An arginine stands out on this patch of UPF0235 protein D5R98_06635, from the bacterium Desulfonatronovibrio: three neighbouring residues of one antibody loop all reach for it. The binder is an antibody Fv, a heavy and a light variable domain, written H: and L:. Target residues carry no prefix, and numbering simply runs along each chain as shown.

Target: MDFLEKIDDSTWRVRILVQPGAKNSEIQGIQENRLKVRIQARPVEGKANKDLCSFLAQAIGIRKSQLQLEKGLTSRQKSILISGVSEDLRKIFIKKYNHFN

Starting design: VH: DVQLQESGPSLVKPSQTLSLTCSVTGDSVKERDWSWIRKFPGNRLEYMGYVEWDGDTYYNPSLKSRISITRDTSKNQYYLDLNSVTTEDTATYYCANGDGYYWGQGTLVTVSA VL: DIVLTQSPATLSVTPGNSVSLSCRASQSVRNLLHWYQQKSHESPRLLIKFATTRFSGIPSRFSGSGSGTDFTLSINSVETEDFGMYFCQQLQKDPDTFGGGTKLEIK

Predicted complex (target, then binder):
Amino acid sequence: MDFLEKIDDSTWRVRILVQPGAKNSEIQGIQENRLKVRIQARPVEGKANKDLCSFLAQAIGIRKSQLQLEKGLTSRQKSILISGVSEDLRKIFIKKYNHFN
Amino acid sequence: DVQLQESGPSLVKPSQTLSLTCSVTGDSVKERDWSWIRKFPGNRLEYMGYVEWDGDTYYNPSLKSRISITRDTSKNQYYLDLNSVTTEDTATYYCANGDGYYWGQGTLVTVSA
Amino acid sequence: DIVLTQSPATLSVTPGNSVSLSCRASQSVRNLLHWYQQKSHESPRLLIKFATTRFSGIPSRFSGSGSGTDFTLSINSVETEDFGMYFCQQLQKDPDTFGGGTKLEIK
């Protein structure tokens, strides 16, 4: 899974391609070595970033405070640090989202 | 290399507003979350609140709307205002990044007549 | 608020010996718990993040264990620079809260 990088025992980096303004927020698949995520929010200053972080936190089963936007504040190509995950994040994505096998 | 430094008065009179500045180098105030924590005499730590990268804030309910955290991204600074202080607000005040990884040196603020 | 209870309040140790410090939460905080060291006239220094992960630059003699409600900070072969205060912090529920601290002092 080229979109995931383990930083240390509790920290992962996720590389994301965001599509704002979707009907529903969803993990769509992989494109260009990034997790493609459709986000319901329109691309209005910071709104898509908040919706992305909230959606991913819920999808992984963590608190929003465990997500930090590392790069791509104004870009559709984003890097997010996910902290405090003791489980192998690859296994979480495989279990919940078959697109990555 | 992230560094945080608190500045402001060391003495504030009761009923006044305590105002502190945190100056940040090595990272961007605009792009991260930032917090204020205080340590009372007797080593009790209290998390006061934070400002998020998008400007939203969280305040500890214990401060009863006396607290305001703001920022100036052009100066790479963020601020604490604590209104209507009493002697019970005497503490060492720390700024820290939102993760708790990097803390300022701390500044002792005494509230006394 | 989630209450963190640290014990003992004071721990006296001869350098070279090993110690364990306890932090217990009033409800589960999962692994969302940090350990800090604070020496006199210094700011808190993060030692262990998320219960078990050593922070960058922290000596391997420090380790953390536990999850849920019971957490331990272990220091193997205490060195003279390790004396000071140790605090735990939970990040599970706003507001974050801290334990009352353990003072590690020379015996």
């Amino acid at each position: 899974m080229d979109f995931l990088e383990k930083i240390d025992d509790s920290t992962w980096r996720v590389r994301i391609l965001v599509q704002p303004g979707a009907k529903n927020s969803e993990i769509q698949g992989i494109q260009e070595n990034r997790l493609k995520v459709r986000i319901q929010a329109r691309p209005v200053e910071g709104k898509a970033n908040k919706d992305l972080c909230s959606f991913l936190a819920q999808a992984i089963g963590i608190r929003k405070s465990q997500l930090q936007l590392e790069k791509g504040l104004t870009s559709r190509q984003k890097s997010i640090l996910i902290s405090g995950v003791s489980e192998d994040l690859r296994k979480i994505f495989i279990k919940k989202y078959n697109h990555f096998n | 290399d992230v560094q945080l430094q608190e500045s402001g008065p060391s003495l504030v009179k009761p009923s006044q507003t305590l105002s502190l500045t945190c100056s940040v180098t090595g990272d961007s105030v605009k792009e991260r979350d930032w917090s204020w924590i205080r340590k009372f005499p007797g080593n009790r730590l209290e998390y006061m609140g934070y400002v998020e990268w998008d400007g939203d804030t969280y305040y500890n309910p214990s401060l009863k709307s006396r607290i305001s955290i703001t920022r100036d991204t052009s100066k790479n600074q963020y601020y604490l205002d604590l209104n209507s202080v009493t002697t019970e607000d005497t503490a060492t005040y720390y700024c820290a990044n939102g993760d708790g990884y990097y803390w300022g040196q701390g500044t002792l603020v005494t509230v006394s007549a | 608020d989630i209450v963190l209870t640290q014990s003992p309040a004071t721990l006296s140790v001869t350098p070279g010996n090993s110690v364990s410090l306890s932090c217990r939460a009033s409800q589960s905080v999962r692994n969302l718990l940090h350990w800090y060291q604070q020496k006199s006239h210094e700011s808190p220094r993060l030692l262990i993040k998320f219960a078990t992960t050593r922070f960058s630059g922290i000596p391997s003699r420090f380790s953390g264990s536990g999850s849920g409600t019971d957490f331990t900070l272990s220091i193997n072969s205490v060195e003279t620079e390790d004396f000071g205060m140790y605090f735990c912090q939970q990040l599970q529920k706003d507001p974050d809260t801290f334990g009352g601290g353990t003072k590690l002092e020379i015996k």

That arginine is R63. In the starting design, L:L91 and L:Q92 hydrogen-bond to it through their backbones, and L:D94 forms a salt bridge with it. Nearby, H:D54 and H:D56 pair with K50, H:W53 packs against N49 and K50, and L:K49 pairs with D8. L:F50 rests on S10, S83 and G84. Structures and effects alike come from computation, not from experiment.

Each mutant below is compared with the working design, the best found up to that point.

## H:E31Y with H:G98L

Q: True or false: the substitutions H:E31Y and H:G98L together would boost the binder's affinity for the target.

A: False; predicted affinity goes down, and by a wide margin. The working design stays as it is. In it, H:E31 (CDR-H1) only grazes L69 and L73, and H:G98 (CDR-H3) has no lasting contact with the target. For the mutant, the model finds no binding arrangement it can trust, so the new tyrosine and leucine have no contacts to read. With so little to lose at either position, the old contacts don't explain the size of the drop.

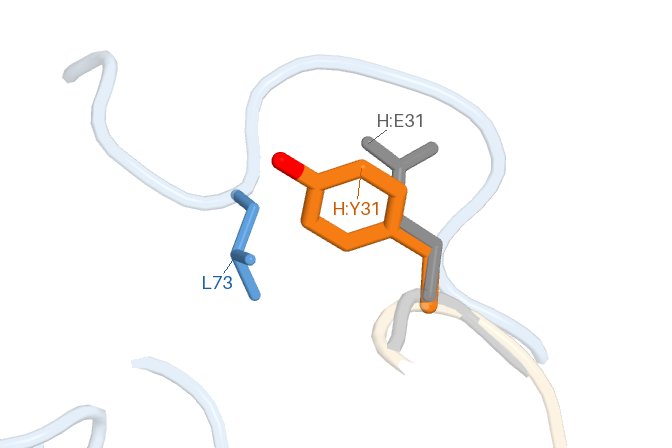
Close-up of H:E31Y near target residue L73, with the old side chain in gray, the new one in orange and the target's residue in blue. These views use one predicted model apiece and draw its polar contacts as dashes; only those that persist from model to model count as bonds in the text.

## L:R30K with L:L32Y

Q: I wonder if you could help me understand the effect of L:R30K plus L:L32Y on how well the binder recognises the target.

A: Predicted recognition suffers badly, and neither substitution is kept. Both residues sit in CDR-L1 and meet Q66: L:R30 by a hydrogen bond, L:L32 by packing. The mutant has no dependable modelled pose. Lysine keeps the positive charge, while tyrosine is larger and more polar than leucine, so crowding at position 32 is a possible cause. The pair can't be separated, though.

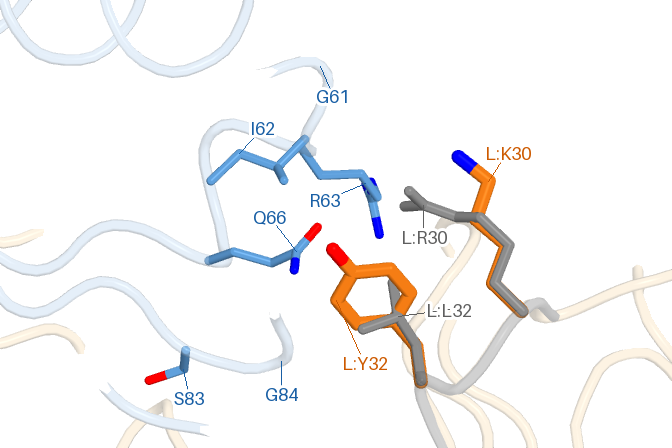
Close-up of L:L32Y and L:R30K, laid onto the earlier design's pose, with target residues G61, I62, R63, Q66, S83 and G84.

## L:Q92E with L:D96L

Q: Were the binder to carry L:Q92E and L:D96L, how would it fare against the target relative to the working design?

A: Likely better, so both substitutions are carried forward. They sit in CDR-L3. Residue 92 holds R63 through its backbone, and that hydrogen bond survives the change. Position 96 has no steady target contact before or after. The contact list therefore barely moves, but a glutamate near an arginine plausibly adds a favourable electrostatic pull. How much each substitution contributes is unknown.

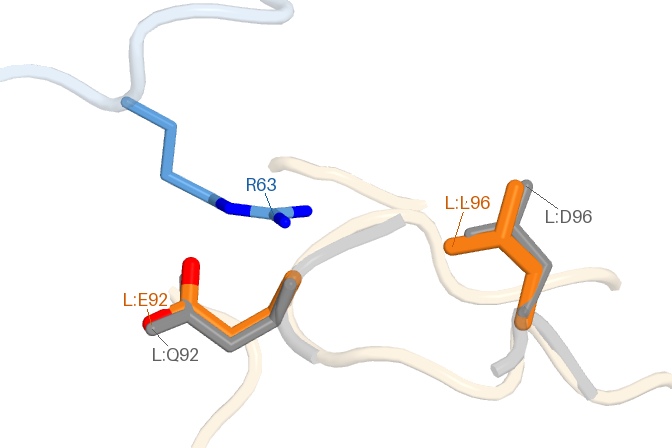
Close-up of L:Q92E and L:D96L, with target residue R63.

## H:D56V with L:L91Y

Q: Does combining H:D56V with L:L91Y make the binder–target association less stable?

A: Yes, the association is predicted to become much less stable, and the working design is unchanged. H:D56, in CDR-H2, forms a salt bridge with K50; L:L91, in CDR-L3, gives a backbone hydrogen bond to R63. In the mutant, neither new residue can be placed with confidence. Valine has no charge to offer K50, which probably hurts, but the tyrosine may share the blame.

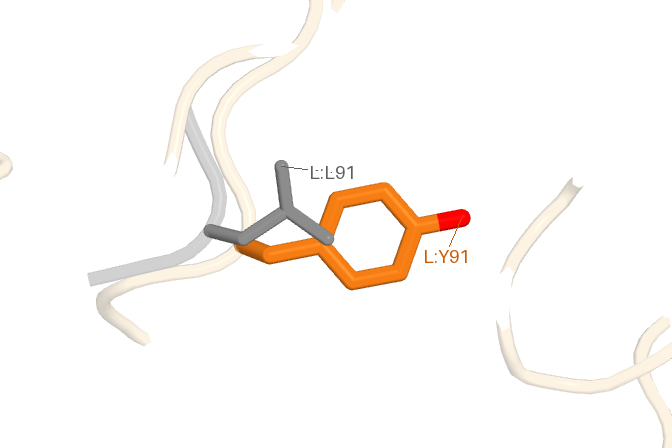
Close-up of L:L91Y, with no target residue close enough to be drawn.

## H:D54Y with L:L32Y

Q: I'd be very thankful if you could tell me whether the H:D54Y, L:L32Y variant loses or gains affinity relative to the working design.

A: It is predicted to lose affinity, and heavily, so the working design stands. H:D54 (CDR-H2) both packs on K50 and forms a salt bridge with it, while L:L32 (CDR-L1) packs on Q66. The mutant yields no reliable complex. Replacing the aspartate with a neutral tyrosine gives up a charge partner for K50, a likely handicap, though L:L32Y clouds the verdict.

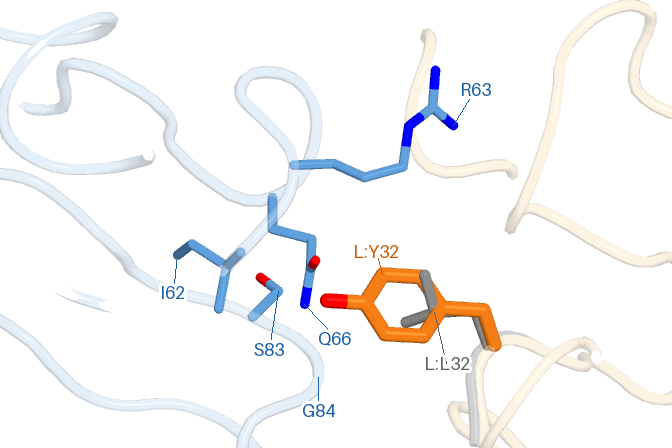
Close-up of L:L32Y, laid onto the earlier design's pose, with target residues I62, R63, Q66, S83 and G84.

## H:D99R with L:N31S

Q: True or false: H:D99R together with L:N31S would boost the binder's affinity for the target.

A: False; predicted affinity stays about level, and the mutant is not adopted. H:D99, in CDR-H3, makes only slight contact with Q68. Arginine there packs on Q68 and hydrogen-bonds to both Q68 and S83. Over in CDR-L1, L:N31 had a hydrogen bond to the backbone of G84, and serine, a shorter side chain, has no steady contact. The gain on one side may offset the loss on the other.

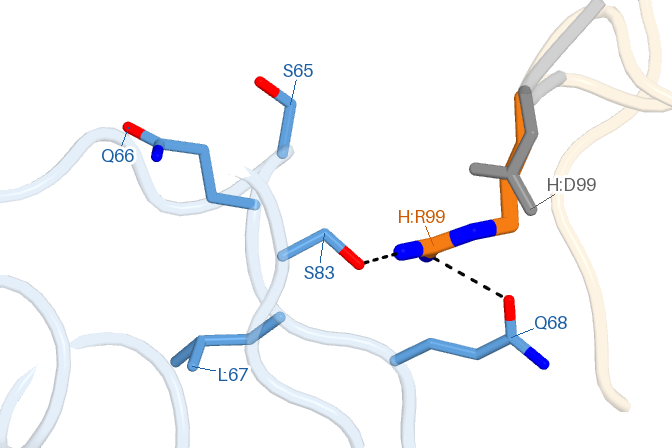
Close-up of H:D99R, with target residues S65, Q66, L67, Q68 and S83.

## H:E31Y with H:G98L, on the updated design

Q: I wonder if you could help me understand the effect of H:E31Y and H:G98L on recognition, now that the working design carries L:E92 and L:L96.

A: Predicted recognition improves, and both substitutions join the working design. H:Y31 now packs on L69, E70 and L73, where glutamate made only slight contact, and H:L98 packs on S65, where glycine had nothing. H:W53 also gains packing on C53. There are costs: H:D54 loses its salt bridge with K50, L:R30 its hydrogen bond to Q66, and H:R32 trades the backbone of L69 for Q68. An aromatic ring plausibly suits the leucines better than a charged glutamate does. The same pair failed earlier without a trustworthy pose, so this gain deserves some caution.

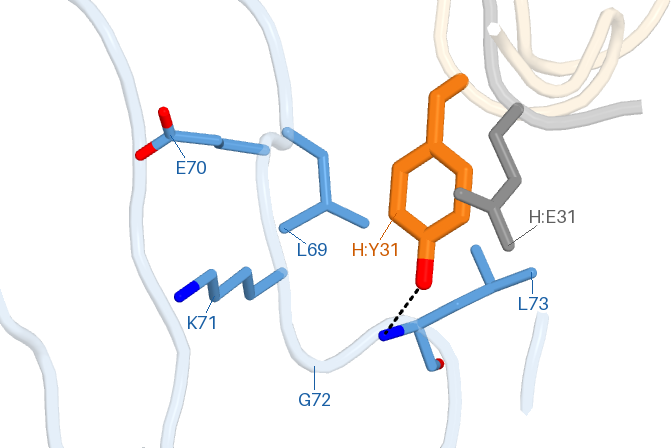
Close-up of H:E31Y, with target residues L69, E70, K71, G72 and L73.

## H:D54S with L:R30K

Q: Were the binder to carry H:D54S and L:R30K, how would it fare against the target relative to the working design?

A: Likely on par, so neither is taken up. H:D54 now packs on K50 and pairs with K64; serine keeps the packing but, being neutral, not the salt bridge. H:E52 loses its own salt bridge with K64 too. L:R30 lies loosely near G61, R63 and Q66, and lysine stays near G61 alone. These losses would suggest a penalty, and the contacts don't show why none is predicted.

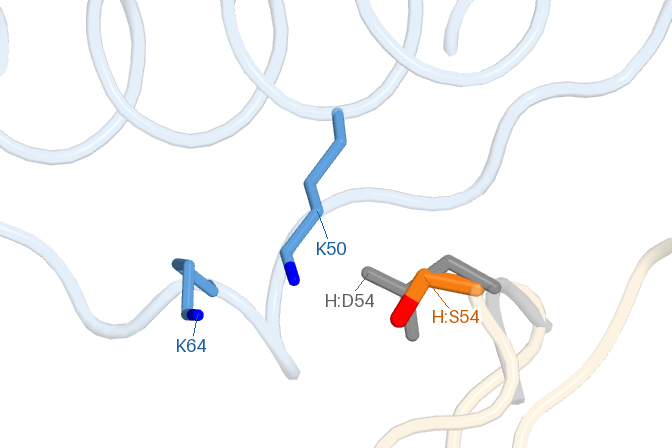
Close-up of H:D54S, with target residues K50 and K64.

## H:D99L

Q: Does H:D99L make the binder–target association less stable?

A: No, the association is predicted to become more stable, and the substitution is carried forward. In CDR-H3, aspartate only skims S65; leucine lightly touches S65, Q68 and S83. Elsewhere, H:R32 returns to the backbone of L69, giving up Q68, H:D54 regains its salt bridge with K50, and L:L32 packs on R63. Removing a charge that had no partner here probably helps, and this substitution was made alone, so the credit is its own.

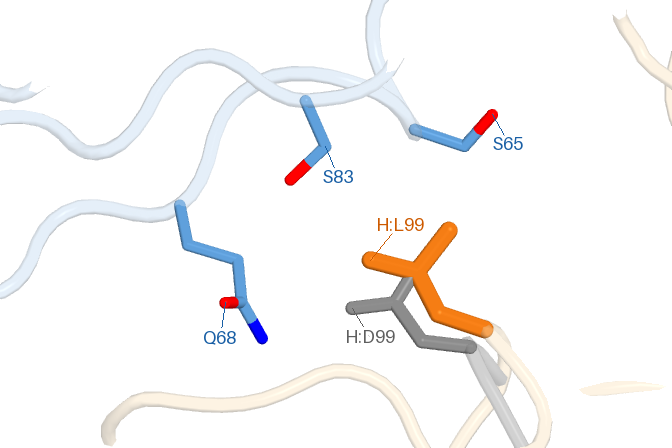
Close-up of H:D99L, with target residues S65, Q68 and S83.

## H:R32Q with L:F50Q

Q: I'd be very thankful if you could tell me whether the H:R32Q, L:F50Q variant loses or gains affinity relative to the working design.

A: It is expected to lose a great deal of affinity, and the working design holds. H:R32 (CDR-H1) hydrogen-bonds to the backbone of L69, and L:F50 (CDR-L2) packs on S10, S83 and G84. With glutamine at both positions, the model gives no believable pose. Glutamine lacks the aromatic ring of phenylalanine, a plausible loss at position 50, but the two changes can't be told apart.

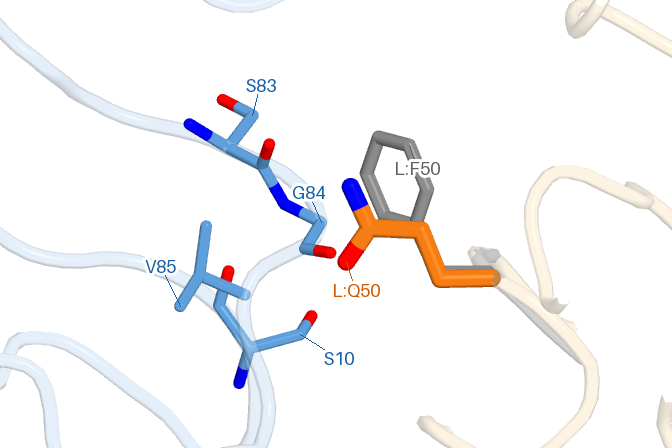
Close-up of L:F50Q, laid onto the earlier design's pose, with target residues S10, S83, G84 and V85.

## L:K49Q with L:L91Y

Q: True or false: L:K49Q and L:L91Y together would boost the binder's affinity for the target.

A: False; predicted affinity goes down steeply, and the working design stays. L:K49, a framework residue, forms a salt bridge with D8 and a hydrogen bond to T11. Glutamine keeps no steady contact. L:Y91 does well on paper: it retains the backbone hydrogen bond to R63, packs on R63 and hydrogen-bonds to S65. H:Y50 also gains a hydrogen bond to R63, and H:D54 and H:D56 gain salt bridges with K64. Against that, H:K30 leaves L73, H:R32 loses the backbone of L69 and L:L32 no longer packs on R63. Neutral glutamine can't replace lysine's charge opposite D8, which may be part of the cost.

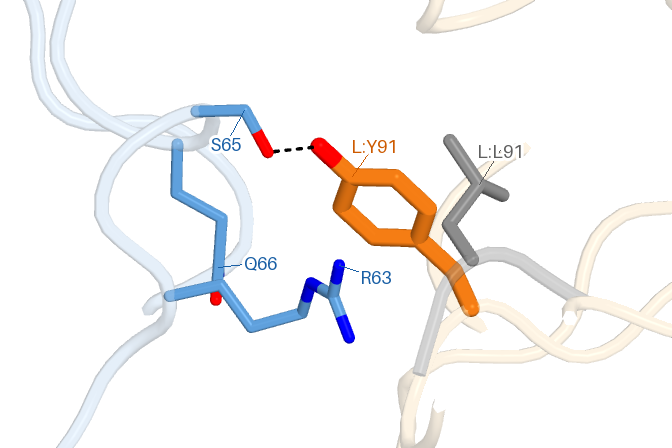
Close-up of L:L91Y, with target residues R63, S65 and Q66.

## L:R30Y with L:F50Y

Q: I wonder if you could help me understand the effect of L:R30Y plus L:F50Y on how well the binder recognises the target.

A: Predicted recognition suffers severely, and nothing is carried over. L:R30 now hydrogen-bonds to the backbone of G61, while L:F50 still packs on S10, S83 and G84. No pose for the mutant can be relied on. L:F50Y keeps an aromatic ring and adds a polar group; L:R30Y removes a positive charge. Either could be the problem, and the contacts don't say which.

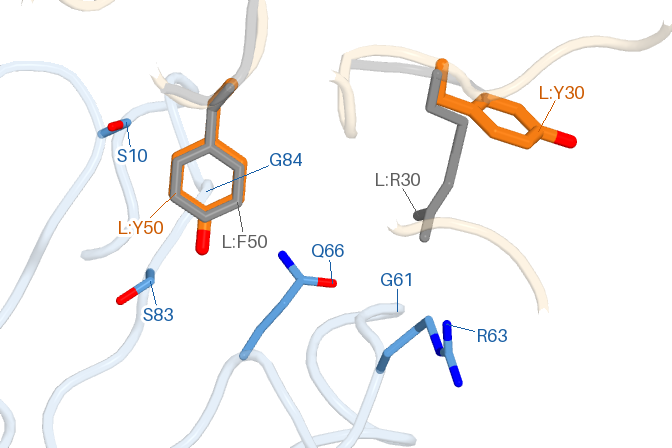
Close-up of L:F50Y and L:R30Y, laid onto the earlier design's pose, with target residues S10, G61, R63, Q66, S83 and G84.

## H:D56F

Q: Were the binder to carry H:D56F, how would it fare against the target relative to the working design?

A: Likely worse, so aspartate stays. H:D56 forms a salt bridge with K50, and phenylalanine finds no steady contact in its place. H:Y50 picks up a hydrogen bond to R63, but L:L32 stops packing on that same residue. An uncharged ring can't answer a lysine's charge as an aspartate does, which probably accounts for the decline.

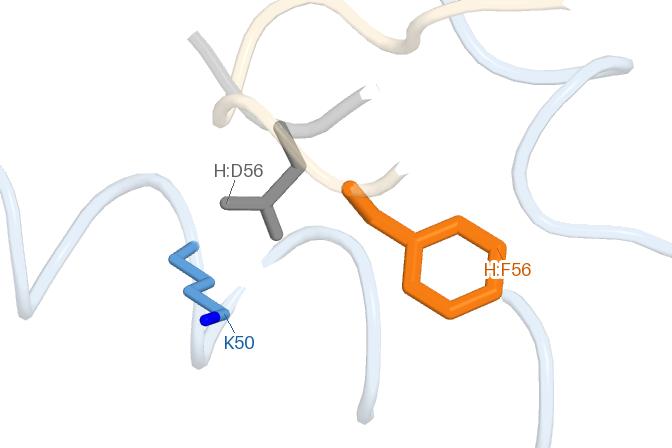
Close-up of H:D56F, with target residue K50.

## L:R30P with L:T53S

Q: Does combining L:R30P with L:T53S make the binder–target association less stable?

A: Yes, the association is predicted to become less stable, and the working design is kept. L:R30 loses its hydrogen bond to the backbone of G61, since proline's side chain has no polar group to offer. L:T53, in CDR-L2, hydrogen-bonds to S10; serine keeps that bond and adds one to D9. The visible loss is thus at position 30, though the pair was never split.

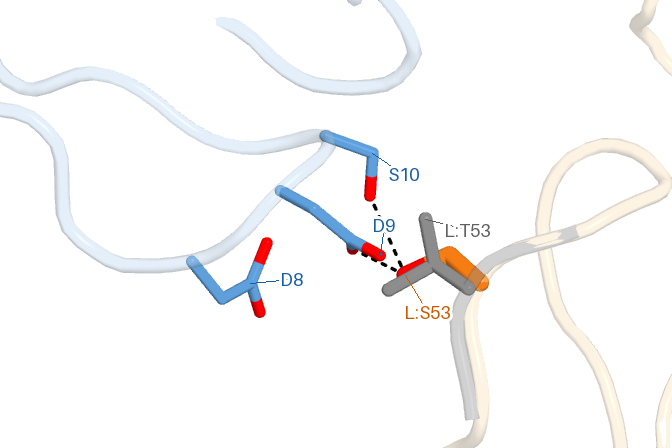
Close-up of L:T53S, with target residues D8, D9 and S10.

## L:D94Y

Q: I'd be very thankful if you could tell me whether the L:D94Y variant loses or gains affinity relative to the working design.

A: It is predicted to lose affinity, and aspartate remains. L:D94, in CDR-L3, forms a salt bridge with R63. Tyrosine has no steady contact there, and the backbone hydrogen bond from L:L91 to R63 goes as well. Losing a negative charge opposite an arginine is the likely reason.

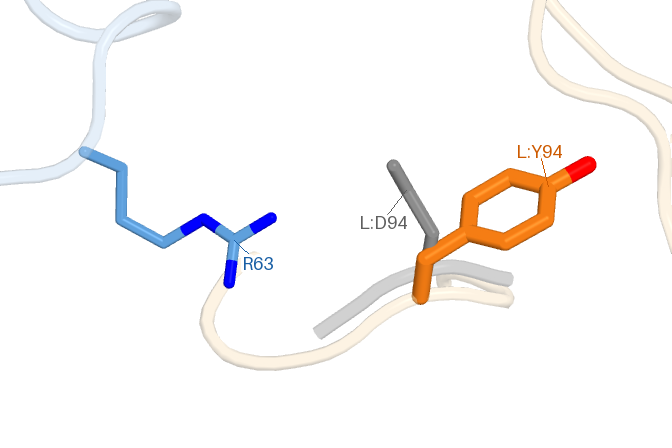
Close-up of L:D94Y, with target residue R63.

## H:Y31F with L:T53F

Q: True or false: H:Y31F and L:T53F together would boost the binder's affinity for the target.

A: False; predicted affinity goes down sharply, and neither substitution is adopted. H:F31 packs on L73 just as tyrosine did. L:F53 packs on D9, S10 and S86 but loses threonine's hydrogen bond to S10, and L:F50 no longer packs on S10. The bulky ring at 53 may be crowding its neighbour, though a share from H:Y31F can't be excluded.

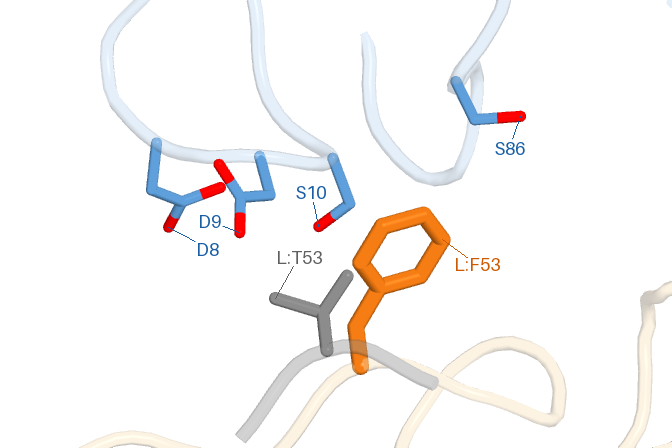
Close-up of L:T53F, with target residues D8, D9, S10 and S86.

## The final design

The overall best is the working design that emerged with H:D99L. It differs from the start by H:E31Y, H:G98L, H:D99L, L:Q92E and L:D96L, and is predicted to bind far better.

Final design: VH: DVQLQESGPSLVKPSQTLSLTCSVTGDSVKYRDWSWIRKFPGNRLEYMGYVEWDGDTYYNPSLKSRISITRDTSKNQYYLDLNSVTTEDTATYYCANLLGYYWGQGTLVTVSA VL: DIVLTQSPATLSVTPGNSVSLSCRASQSVRNLLHWYQQKSHESPRLLIKFATTRFSGIPSRFSGSGSGTDFTLSINSVETEDFGMYFCQQLEKDPLTFGGGTKLEIK

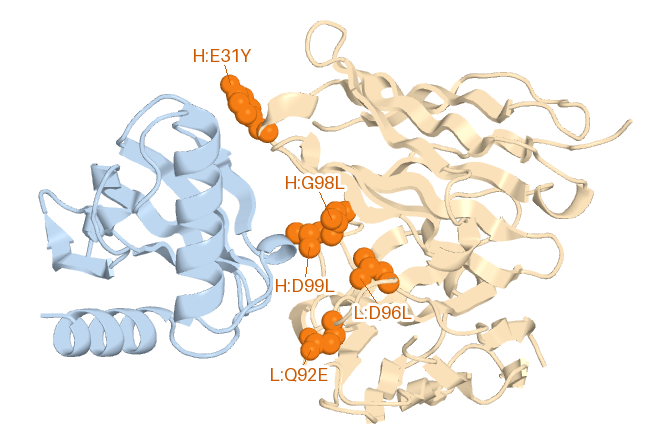
The whole final complex, with the target in pale blue, the binder in pale orange and the side chains that differ from the start as orange spheres.

## What this target wants from a binder

The predictions favor, first, negative charge facing the target's basic residues. An acidic side chain at L:94 answers R63 and one at H:56 answers K50; each position did worse when its aspartate alone was replaced. H:54 looks more forgiving: serine held level alongside L:R30K, while tyrosine appeared in a pair that fell far. Opposite D8, the positive charge of L:K49 seems worth keeping, though it was tested only together with L:L91Y.

Second, they favor nonpolar or aromatic side chains along the heavy chain's contact with L73 and S65. Leucine at H:99 has the clearest support. Tyrosine at H:31 and leucine at H:98 helped as a pair, but only on the later background. L:E92 and L:L96 also share their credit.

Third, the light chain's contacts around S10, G61 and G84 look easily upset. It is safest to keep phenylalanine at L:50, a small hydroxyl-bearing residue at L:53 and a positive charge at L:30, where proline and tyrosine both appeared in losing pairs. L:L32 is best left alone too, since tyrosine there featured in two steep drops. None of these light-chain positions was tested singly, so they are cautions rather than rules.

What to avoid, then, is trading a paired charge for a neutral side chain, or adding bulk beside L:F50, on the strength of new contacts alone: L:L91Y and L:T53F both gained packing in mutants predicted to be far worse.